Designing a minibinder against an AIG2 family protein

The site on this AIG2 family protein from Flavobacteriaceae is mostly polar. A valine and a phenylalanine offer a little hydrophobic surface among lysines, aspartates, serines and asparagines, so a binder has to compensate for the water it strips from charged and hydrogen-bonding groups.

The target sequence is: MKIFAYGSNMNLNRLKNRVPSAVKISNGFIEGFSLECSKVSKDSSGKATVFKTDNKEDLVWGVLFEIDEKEKPLLDRAEGLNFGYNESIIEVNDRKELHKAQIYIANDKSINRKLKPYNWYKAFITEGAKENGLPIHYVKNLESINSEQDENDERRIKNENILKFK

The starting design, a 90-residue minibinder that meets the target mainly through its third and fourth helices, is: GAGGPMTEEERRLYAEVKALMTAVLEGESKRRFLELMAEVRRLVEEGASEEELNAVVDQIFMLFLDVSGEMSLAEIKTTLSFLDQYGKEH

In silico complex, binder last:
Amino acid sequence: MKIFAYGSNMNLNRLKNRVPSAVKISNGFIEGFSLECSKVSKDSSGKATVFKTDNKEDLVWGVLFEIDEKEKPLLDRAEGLNFGYNESIIEVNDRKELHKAQIYIANDKSINRKLKPYNWYKAFITEGAKENGLPIHYVKNLESINSEQDENDERRIKNENILKFK
Amino acid sequence: GAGGPMTEEERRLYAEVKALMTAVLEGESKRRFLELMAEVRRLVEEGASEEELNAVVDQIFMLFLDVSGEMSLAEIKTTLSFLDQYGKEH
């Protein structure tokens, strides 16, 4: 099955740790959407989601992956399906063709714009975007997202170490 | 794991979250929240599995999402800190 990752799961190491069968198909984008880090997490931060806009020129870039359908429950758990995210099917443009892929989008009640992403979480998104070669202007837009330091030292250091692992 | 009474710190946070949530919840949601909080306390004291505890914490999280817009940033972070202590992130 095809999935579209636009957040921290664009980082291949993070995705494969949760969904071992994951392989990259291509980069792609969805039209008429914008990205925010406003989905409530139990860790007191905002996680990535997308919103429809009235402007078809608004693009969210990400990565198309193929996964074994048997591993869908692992992905659903990792993406928080039914705990603030809903699943749907979307058309992803990879500049060659359209792909139908599964996407996870925060439900409306799980949005709170008072929260910010942690610096390490934003880094998974920006490093994932860079590693996959997403457009430079899009990467700069991701880098401009306001974020804050995770004051939980153990969680912060753990995630910073994962980012440095190559 | 082995179970036992909540620590002083755990009891303080538990009581604070009860006060914060009951200030914004009403009717059946308030009654359900109080039942779930009592269940968290019982499961912690019994040394219940992480899976059992997380299942209850997730239900509290869903009630929190319904009212988080009525809470200050500090109240939101306090409540989420409690849930993170006993549940797994998704």

All structures here, and all verdicts on binding, come from computation rather than experiment. Each variant is built on the best design so far, the template, and compared with it.

We begin with serine in place of Phe61, glutamate in place of Asp66 and alanine in place of Gly69, all on the third helix. Phe61 rests on the target's Val40 and Lys42, Asp66 pairs with its Lys109, and Gly69 grazes its Asn112 and Lys114. The result is a predicted loss. Ser61 meets target Phe83 instead, Glu66 only brushes Lys109, and Ala69 adds nothing. Losing either the ring or the salt bridge could be responsible.

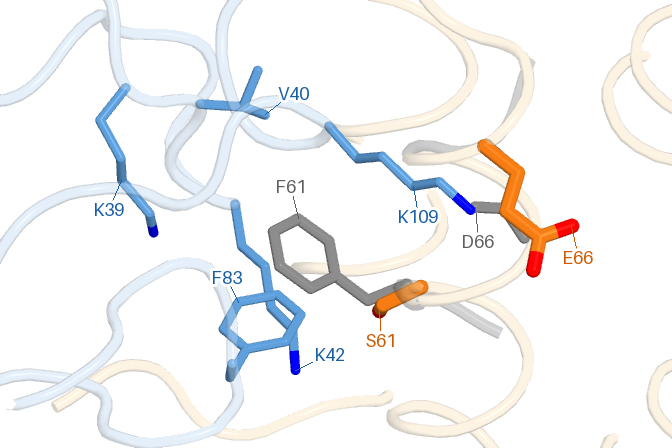
Serine in place of Phe61 and glutamate in place of Asp66, near target Val40, Lys42, Phe83 and Lys109, with old side chains gray, new ones orange and target residues blue. In every panel, a dashed line is a polar contact in that particular model; a bond that most other predictions lack is treated as absent in the text.

Next come methionine in place of Phe61, tyrosine in place of Ser68 and glutamine in place of Leu80. Ser68 skims target Asn112, while Leu80, on the fourth helix, joins Phe61 over target Val40 and Lys42 and also reaches Ser44. This variant scores far below the template and cannot be placed reliably on the target. Thinning the hydrophobic cover from both helices is a plausible cause.

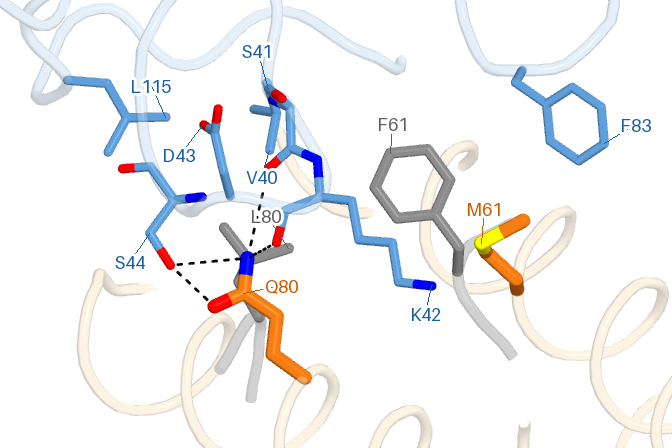
Glutamine in place of Leu80 and methionine in place of Phe61, with target Val40, Lys42, Ser44 and Phe83.

Arginine in place of Gly69 changes only the end of the third helix, where the glycine hardly reaches target Asn112 and Lys114. It is predicted to impair binding severely. No dependable complex emerges, so there are no contacts to explain why.

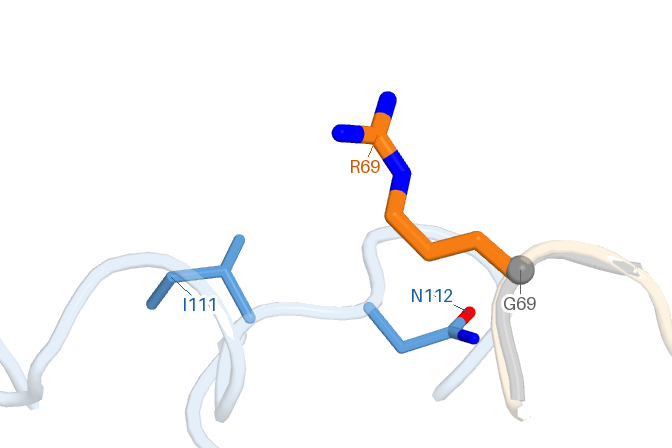
Arginine in place of Gly69, overlaid on the template's pose beside target Ile111 and Asn112.

Tyrosine in place of Ser68, now alone, puts a large ring where the serine just grazes target Asn112. The mutation is expected to hurt. Yet the tyrosine lies against the target's Val40, Lys109, Ser110 and Asn112 and hydrogen-bonds to the backbone of Lys109 and Ile111. Elsewhere, binder Met71 and Lys77 lose their links to target Lys114 and Glu148. The ring may be awkward to accommodate, but the contacts alone do not account for the loss.

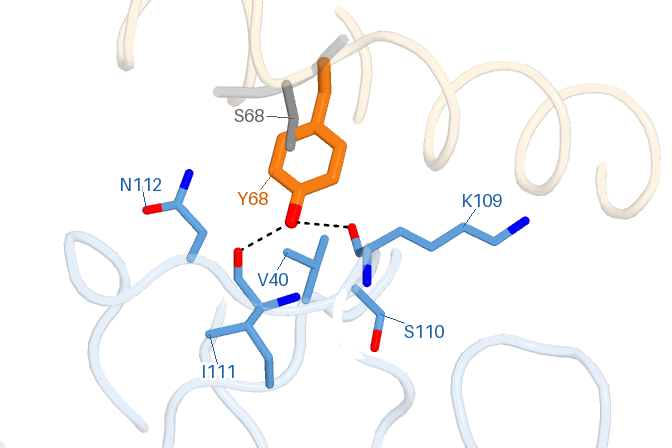
Tyrosine in place of Ser68, with target Val40 and Lys109 through Asn112.

Another variant has leucine in place of Phe61, alanine in place of Leu65 and glutamine in place of Glu89. Phe61 and Leu65 share target Val40, Leu65 also touches Ser110, and Glu89, in the binder's tail, sits near the like charge of target Asp43. The predicted loss is large, with no trustworthy docked arrangement. Shrinking the hydrophobic side chains probably outweighs any relief of charge repulsion.

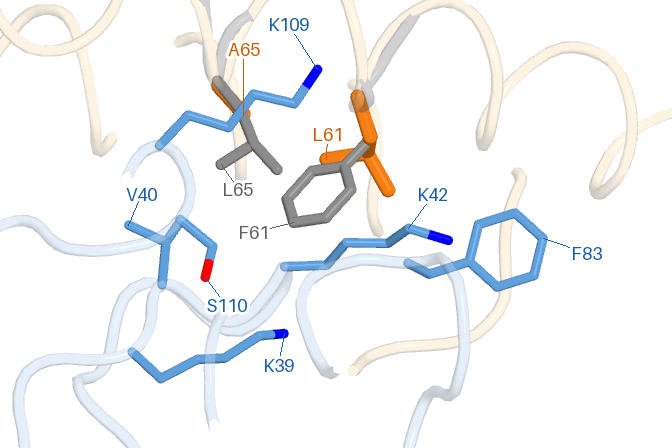
Alanine in place of Leu65 and leucine in place of Phe61, overlaid on the template's pose near target Val40, Lys42 and Ser110.

Threonine in place of Ser68 is then combined with aspartate in place of Met71 and tyrosine in place of Ser81. The serines lightly touch target Asn112 and Ser44, respectively, and Met71, in the loop between the helices, hydrogen-bonds through its backbone to target Lys114. The combination is expected to hurt badly. Its binding mode is uncertain, and no one mutation can be blamed.

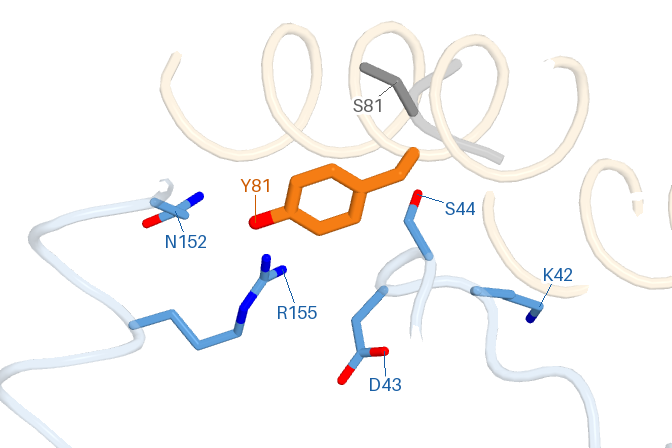
Tyrosine in place of Ser81, overlaid on the template's pose near target Lys42, Asp43, Ser44 and Arg155.

Isoleucine in place of Phe64 alters a third-helix residue that makes only glancing contact with target Val40. It scores below the template. Ile64 has no lasting contact with the target, and binder Leu80 and Asp84 slip off target Lys42, although Phe61 picks up Ser41. The ring may help set the helices against each other.

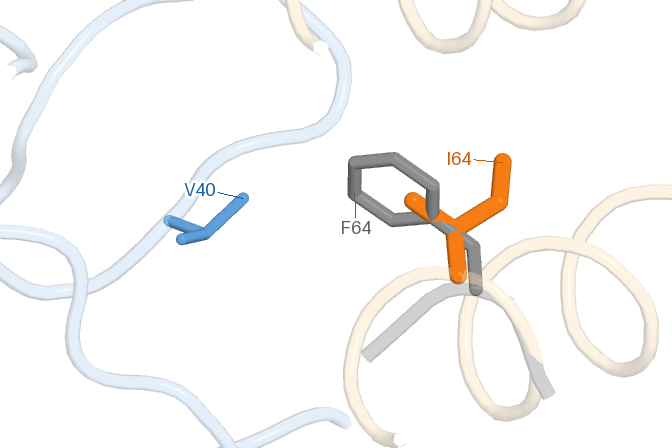
Isoleucine in place of Phe64, beside target Val40.

The following variant carries lysine in place of Asp58, alanine in place of Phe61 and glutamate in place of Asp66. The aspartates form salt bridges with target Lys42 and Lys109, flanking Phe61 on the helix, and Asp58 also leans on target Phe83. A large predicted loss follows, and the binder finds no convincing position. Lys58 would face a like charge just as the neighbouring ring disappears, and either could be costly.

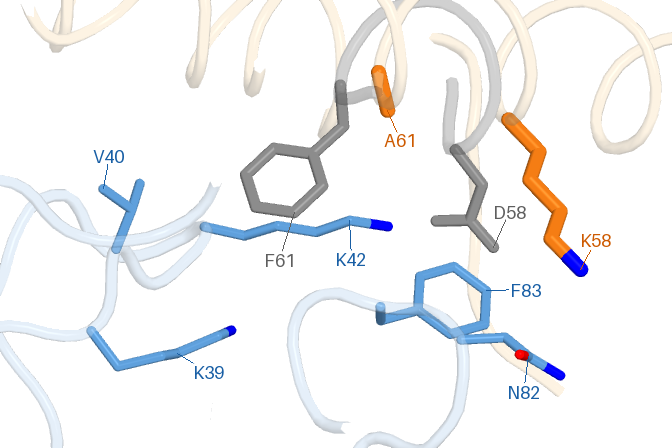
Alanine in place of Phe61 and lysine in place of Asp58, with target Val40, Lys42 and Phe83.

Arginine in place of Leu65 swaps out a side chain that sits on target Val40 and Ser110. This alone is predicted to impair binding greatly, leaving no credible complex. The likely trouble is a charge pressed against valine, with the target's positive Lys109 nearby.

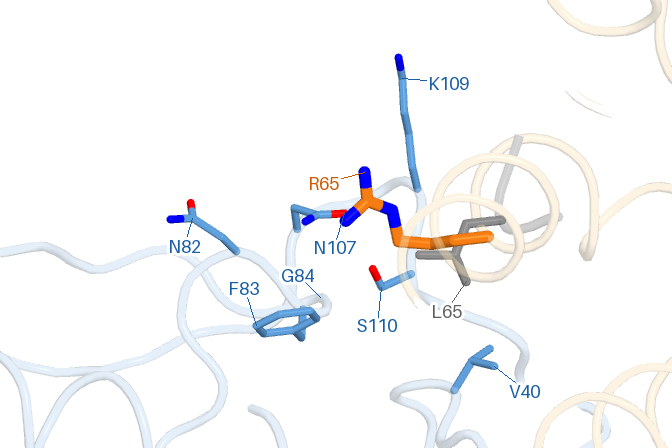
Arginine in place of Leu65, with target Val40, Phe83, Lys109 and Ser110.

Glutamine in place of Ser68 returns to the serine at the edge of target Asn112. The outcome is a predicted gain, and this variant becomes the template. Gln68 hydrogen-bonds to Asn112 and to the backbone of target Lys109 and Ile111. A slim, flexible amide seems to suit these polar groups better than an aromatic ring. The binder's Met71 and Lys77 links vanish here too, so their loss is unlikely to explain the tyrosine result by itself.

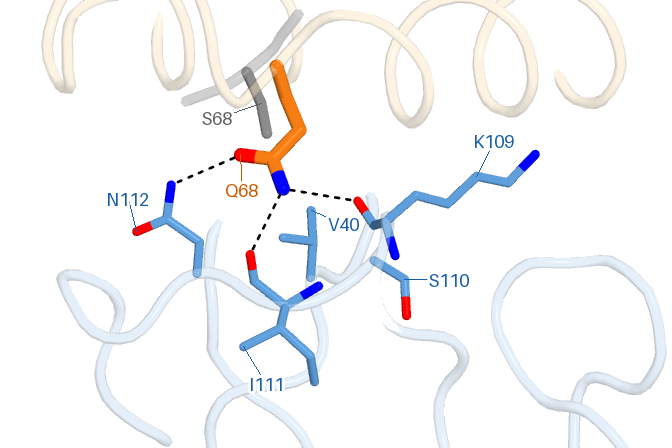
Glutamine in place of Ser68, with target Lys109, Ile111 and Asn112.

Onto this template go glutamate in place of Phe61, arginine in place of Ile76 and glutamine in place of His90. Phe61 now covers target Val40, Ser41 and Lys42, Ile76 on the fourth helix brushes target Asn112, and the backbone of His90 bonds to target Arg18. The variant scores far lower and has no well-defined placement. Burying a carboxylate against Val40 is one suspect, though the other mutations may contribute.

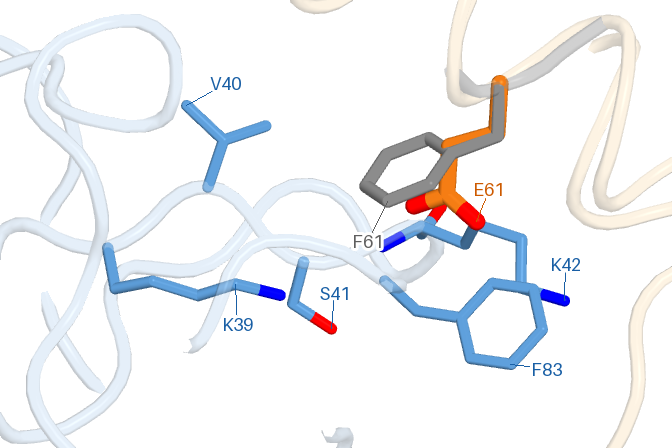
Glutamate in place of Phe61, overlaid on the template's pose near target Val40, Ser41 and Lys42.

Methionine in place of Leu73 comes with valine in place of Leu80 and threonine in place of His90. On the target, Leu73 touches Lys114, Leu80 touches Val40 and Ser44, and His90 reaches Arg18. The predicted loss is large. Met73 spans target Lys114 and Leu115, Thr90 finds target Arg77, and Val80 leaves Val40 to lie along Lys42, Asp43 and Ser44. Binder Asn54 and Leu83 also let go of Lys42. Valine may be too short to cover Val40, but its effect is not isolated.

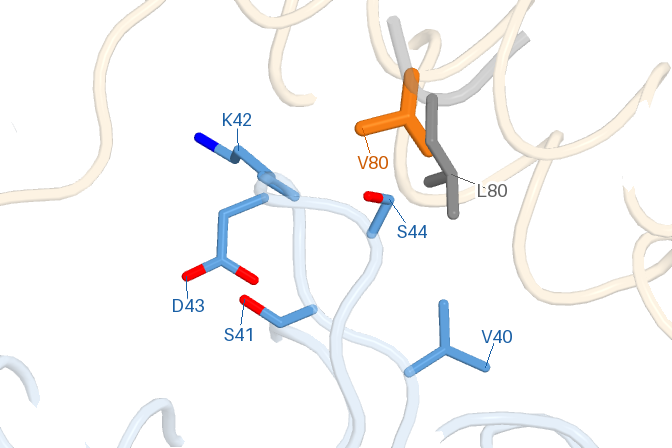
Valine in place of Leu80, with target Val40 through Ser44.

Valine in place of Lys88 changes a tail residue whose backbone hydrogen-bonds to target Lys42. Predicted binding is essentially unchanged, and the template keeps its lysine. Val88 makes the same bond, which suggests that the side chain matters little.

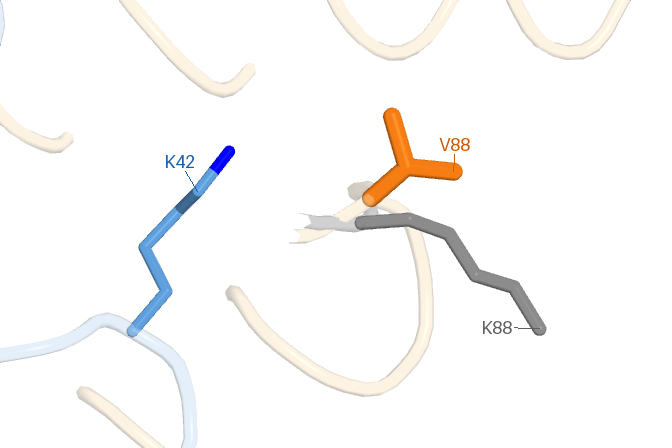
Valine in place of Lys88, beside target Lys42.

Next are arginine in place of Gly69, leucine in place of Ile76 and alanine in place of Glu89. In this template Gly69 has no persistent partner, Ile76 grazes target Asn112, and Glu89 hydrogen-bonds to target Ser41 and the backbone of Lys42. Together they are expected to help, and all three are carried forward. Arg69 forms a salt bridge with target Asp108 and bonds to the backbone of Asp108 and Ile111. Leu76 stays peripheral, Ala89 settles against target Asp43, and binder Met71 regains its bond to Lys114.

Both the new ion pair and the removal of an acid near Asp43 could contribute. Since the same arginine alone brings a large predicted loss in the starting design, its value apparently depends on context, perhaps on Gln68 securing the same stretch of target.

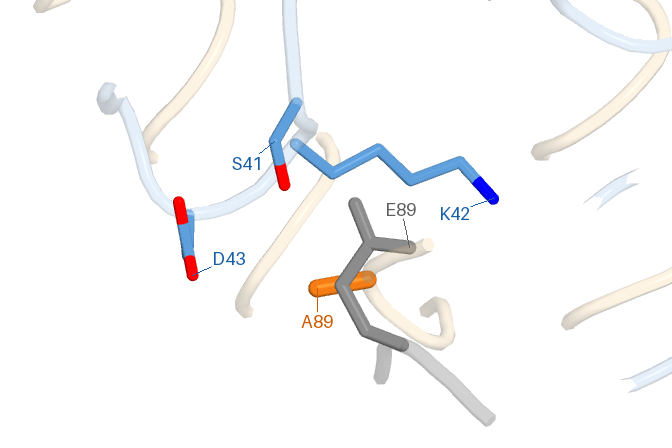
Alanine in place of Glu89, with target Ser41, Lys42 and Asp43.

Serine in place of Gly1 is then joined by asparagine in place of Gln68 and valine in place of Lys88. Gly1 has no stable target contact, Gln68 bonds to target Lys109, Ile111 and Asn112, and Lys88 holds target Lys42 through its backbone. The variant scores about level with the template and is not adopted. Ser1 stays free, Val88 preserves the backbone bond, and Asn68 keeps Lys109 and Asn112 but misses Ile111. The shorter amide appears adequate in this combination.

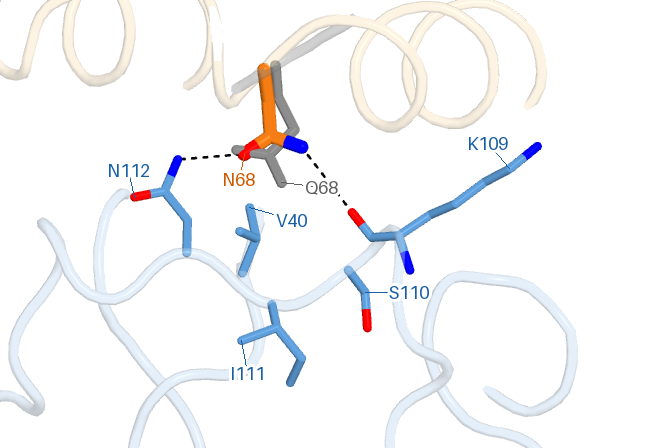
Asparagine in place of Gln68, with target Lys109, Ile111 and Asn112.

Another variant puts glycine in place of Arg69, glutamine in place of Ser81 and glutamine in place of Lys88. Arg69 engages target Asp108 and Ile111, Ser81 skims target Lys42 and Ser44, and Lys88 has its backbone bond to Lys42. This is predicted to impair binding. Gly69 loses the arginine's contacts, while Gln81 remains marginal and Gln88 keeps the bond. That points to Arg69 being useful in this setting, without proving it.

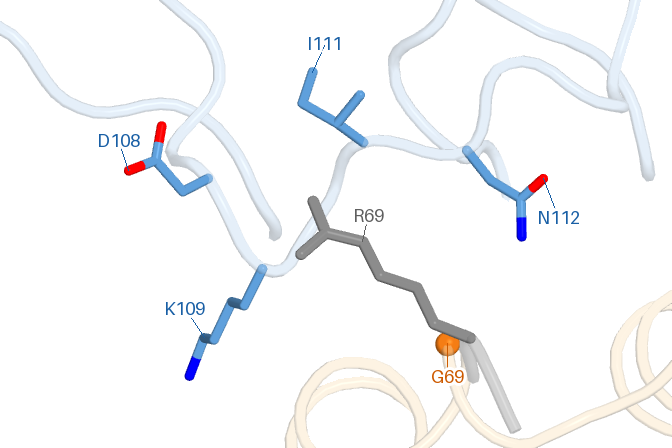
Glycine in place of Arg69, with target Asp108, Lys109, Ile111 and Asn112.

Glutamate in place of Met71 alters the loop residue whose backbone bonds to target Lys114. It scores far below the template, and no reliable complex is found. A backbone bond does not explain such sensitivity. The methionine may support the loop's shape in a way an acid cannot, which would also fit the earlier variant containing Asp71.

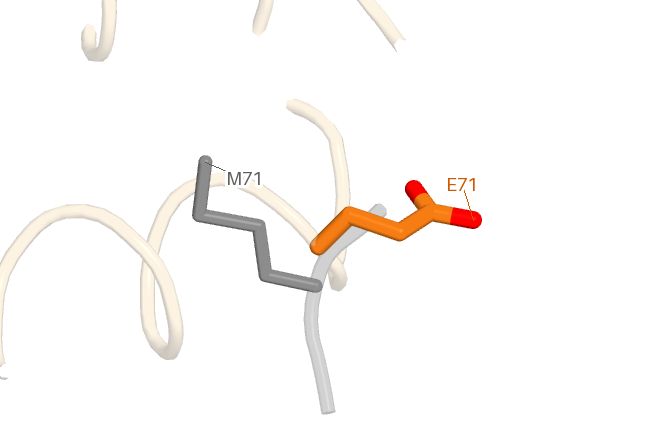
Glutamate in place of Met71, overlaid on the template's pose.

The best design therefore has glutamine in place of Ser68, arginine in place of Gly69, leucine in place of Ile76 and alanine in place of Glu89. It scores far above the starting design, and its interface is predicted with confidence.

Its sequence is: GAGGPMTEEERRLYAEVKALMTAVLEGESKRRFLELMAEVRRLVEEGASEEELNAVVDQIFMLFLDVQREMSLAELKTTLSFLDQYGKAH

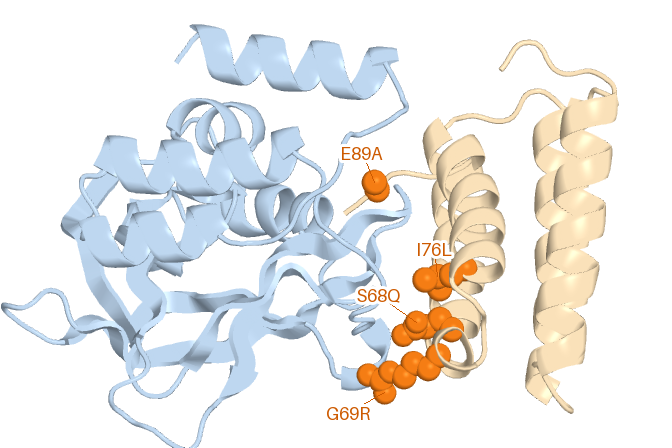
The whole final complex, with the target pale blue, the binder pale orange and side chains that differ from the start as orange spheres.

The predictions favor a binder that covers target Val40 and its neighbours with substantial hydrophobic side chains, here Phe61, Leu65 and Leu80, although only Leu65 is tested alone. Around that centre, the modelled interface matches charges: binder Asp58, Asp66, Lys77 and Asp84 pair with target Lys42, Lys109, Glu148 and Arg155, respectively. The clearest predicted gain comes from an amide at binder position 68 that bonds to the target's backbone and Asn112. With that in place, arginine at 69 facing target Asp108 is favored as part of a set with leucine at 76 and a small neutral residue at 89 beside target Asp43.

Binder position 88 works through its backbone and tolerates valine as well as lysine. The predictions argue against shrinking or charging the hydrophobic centre, putting a bulky ring at 68 or an acid at 71, and trading away the ring of Phe64, even though it scarcely meets the target.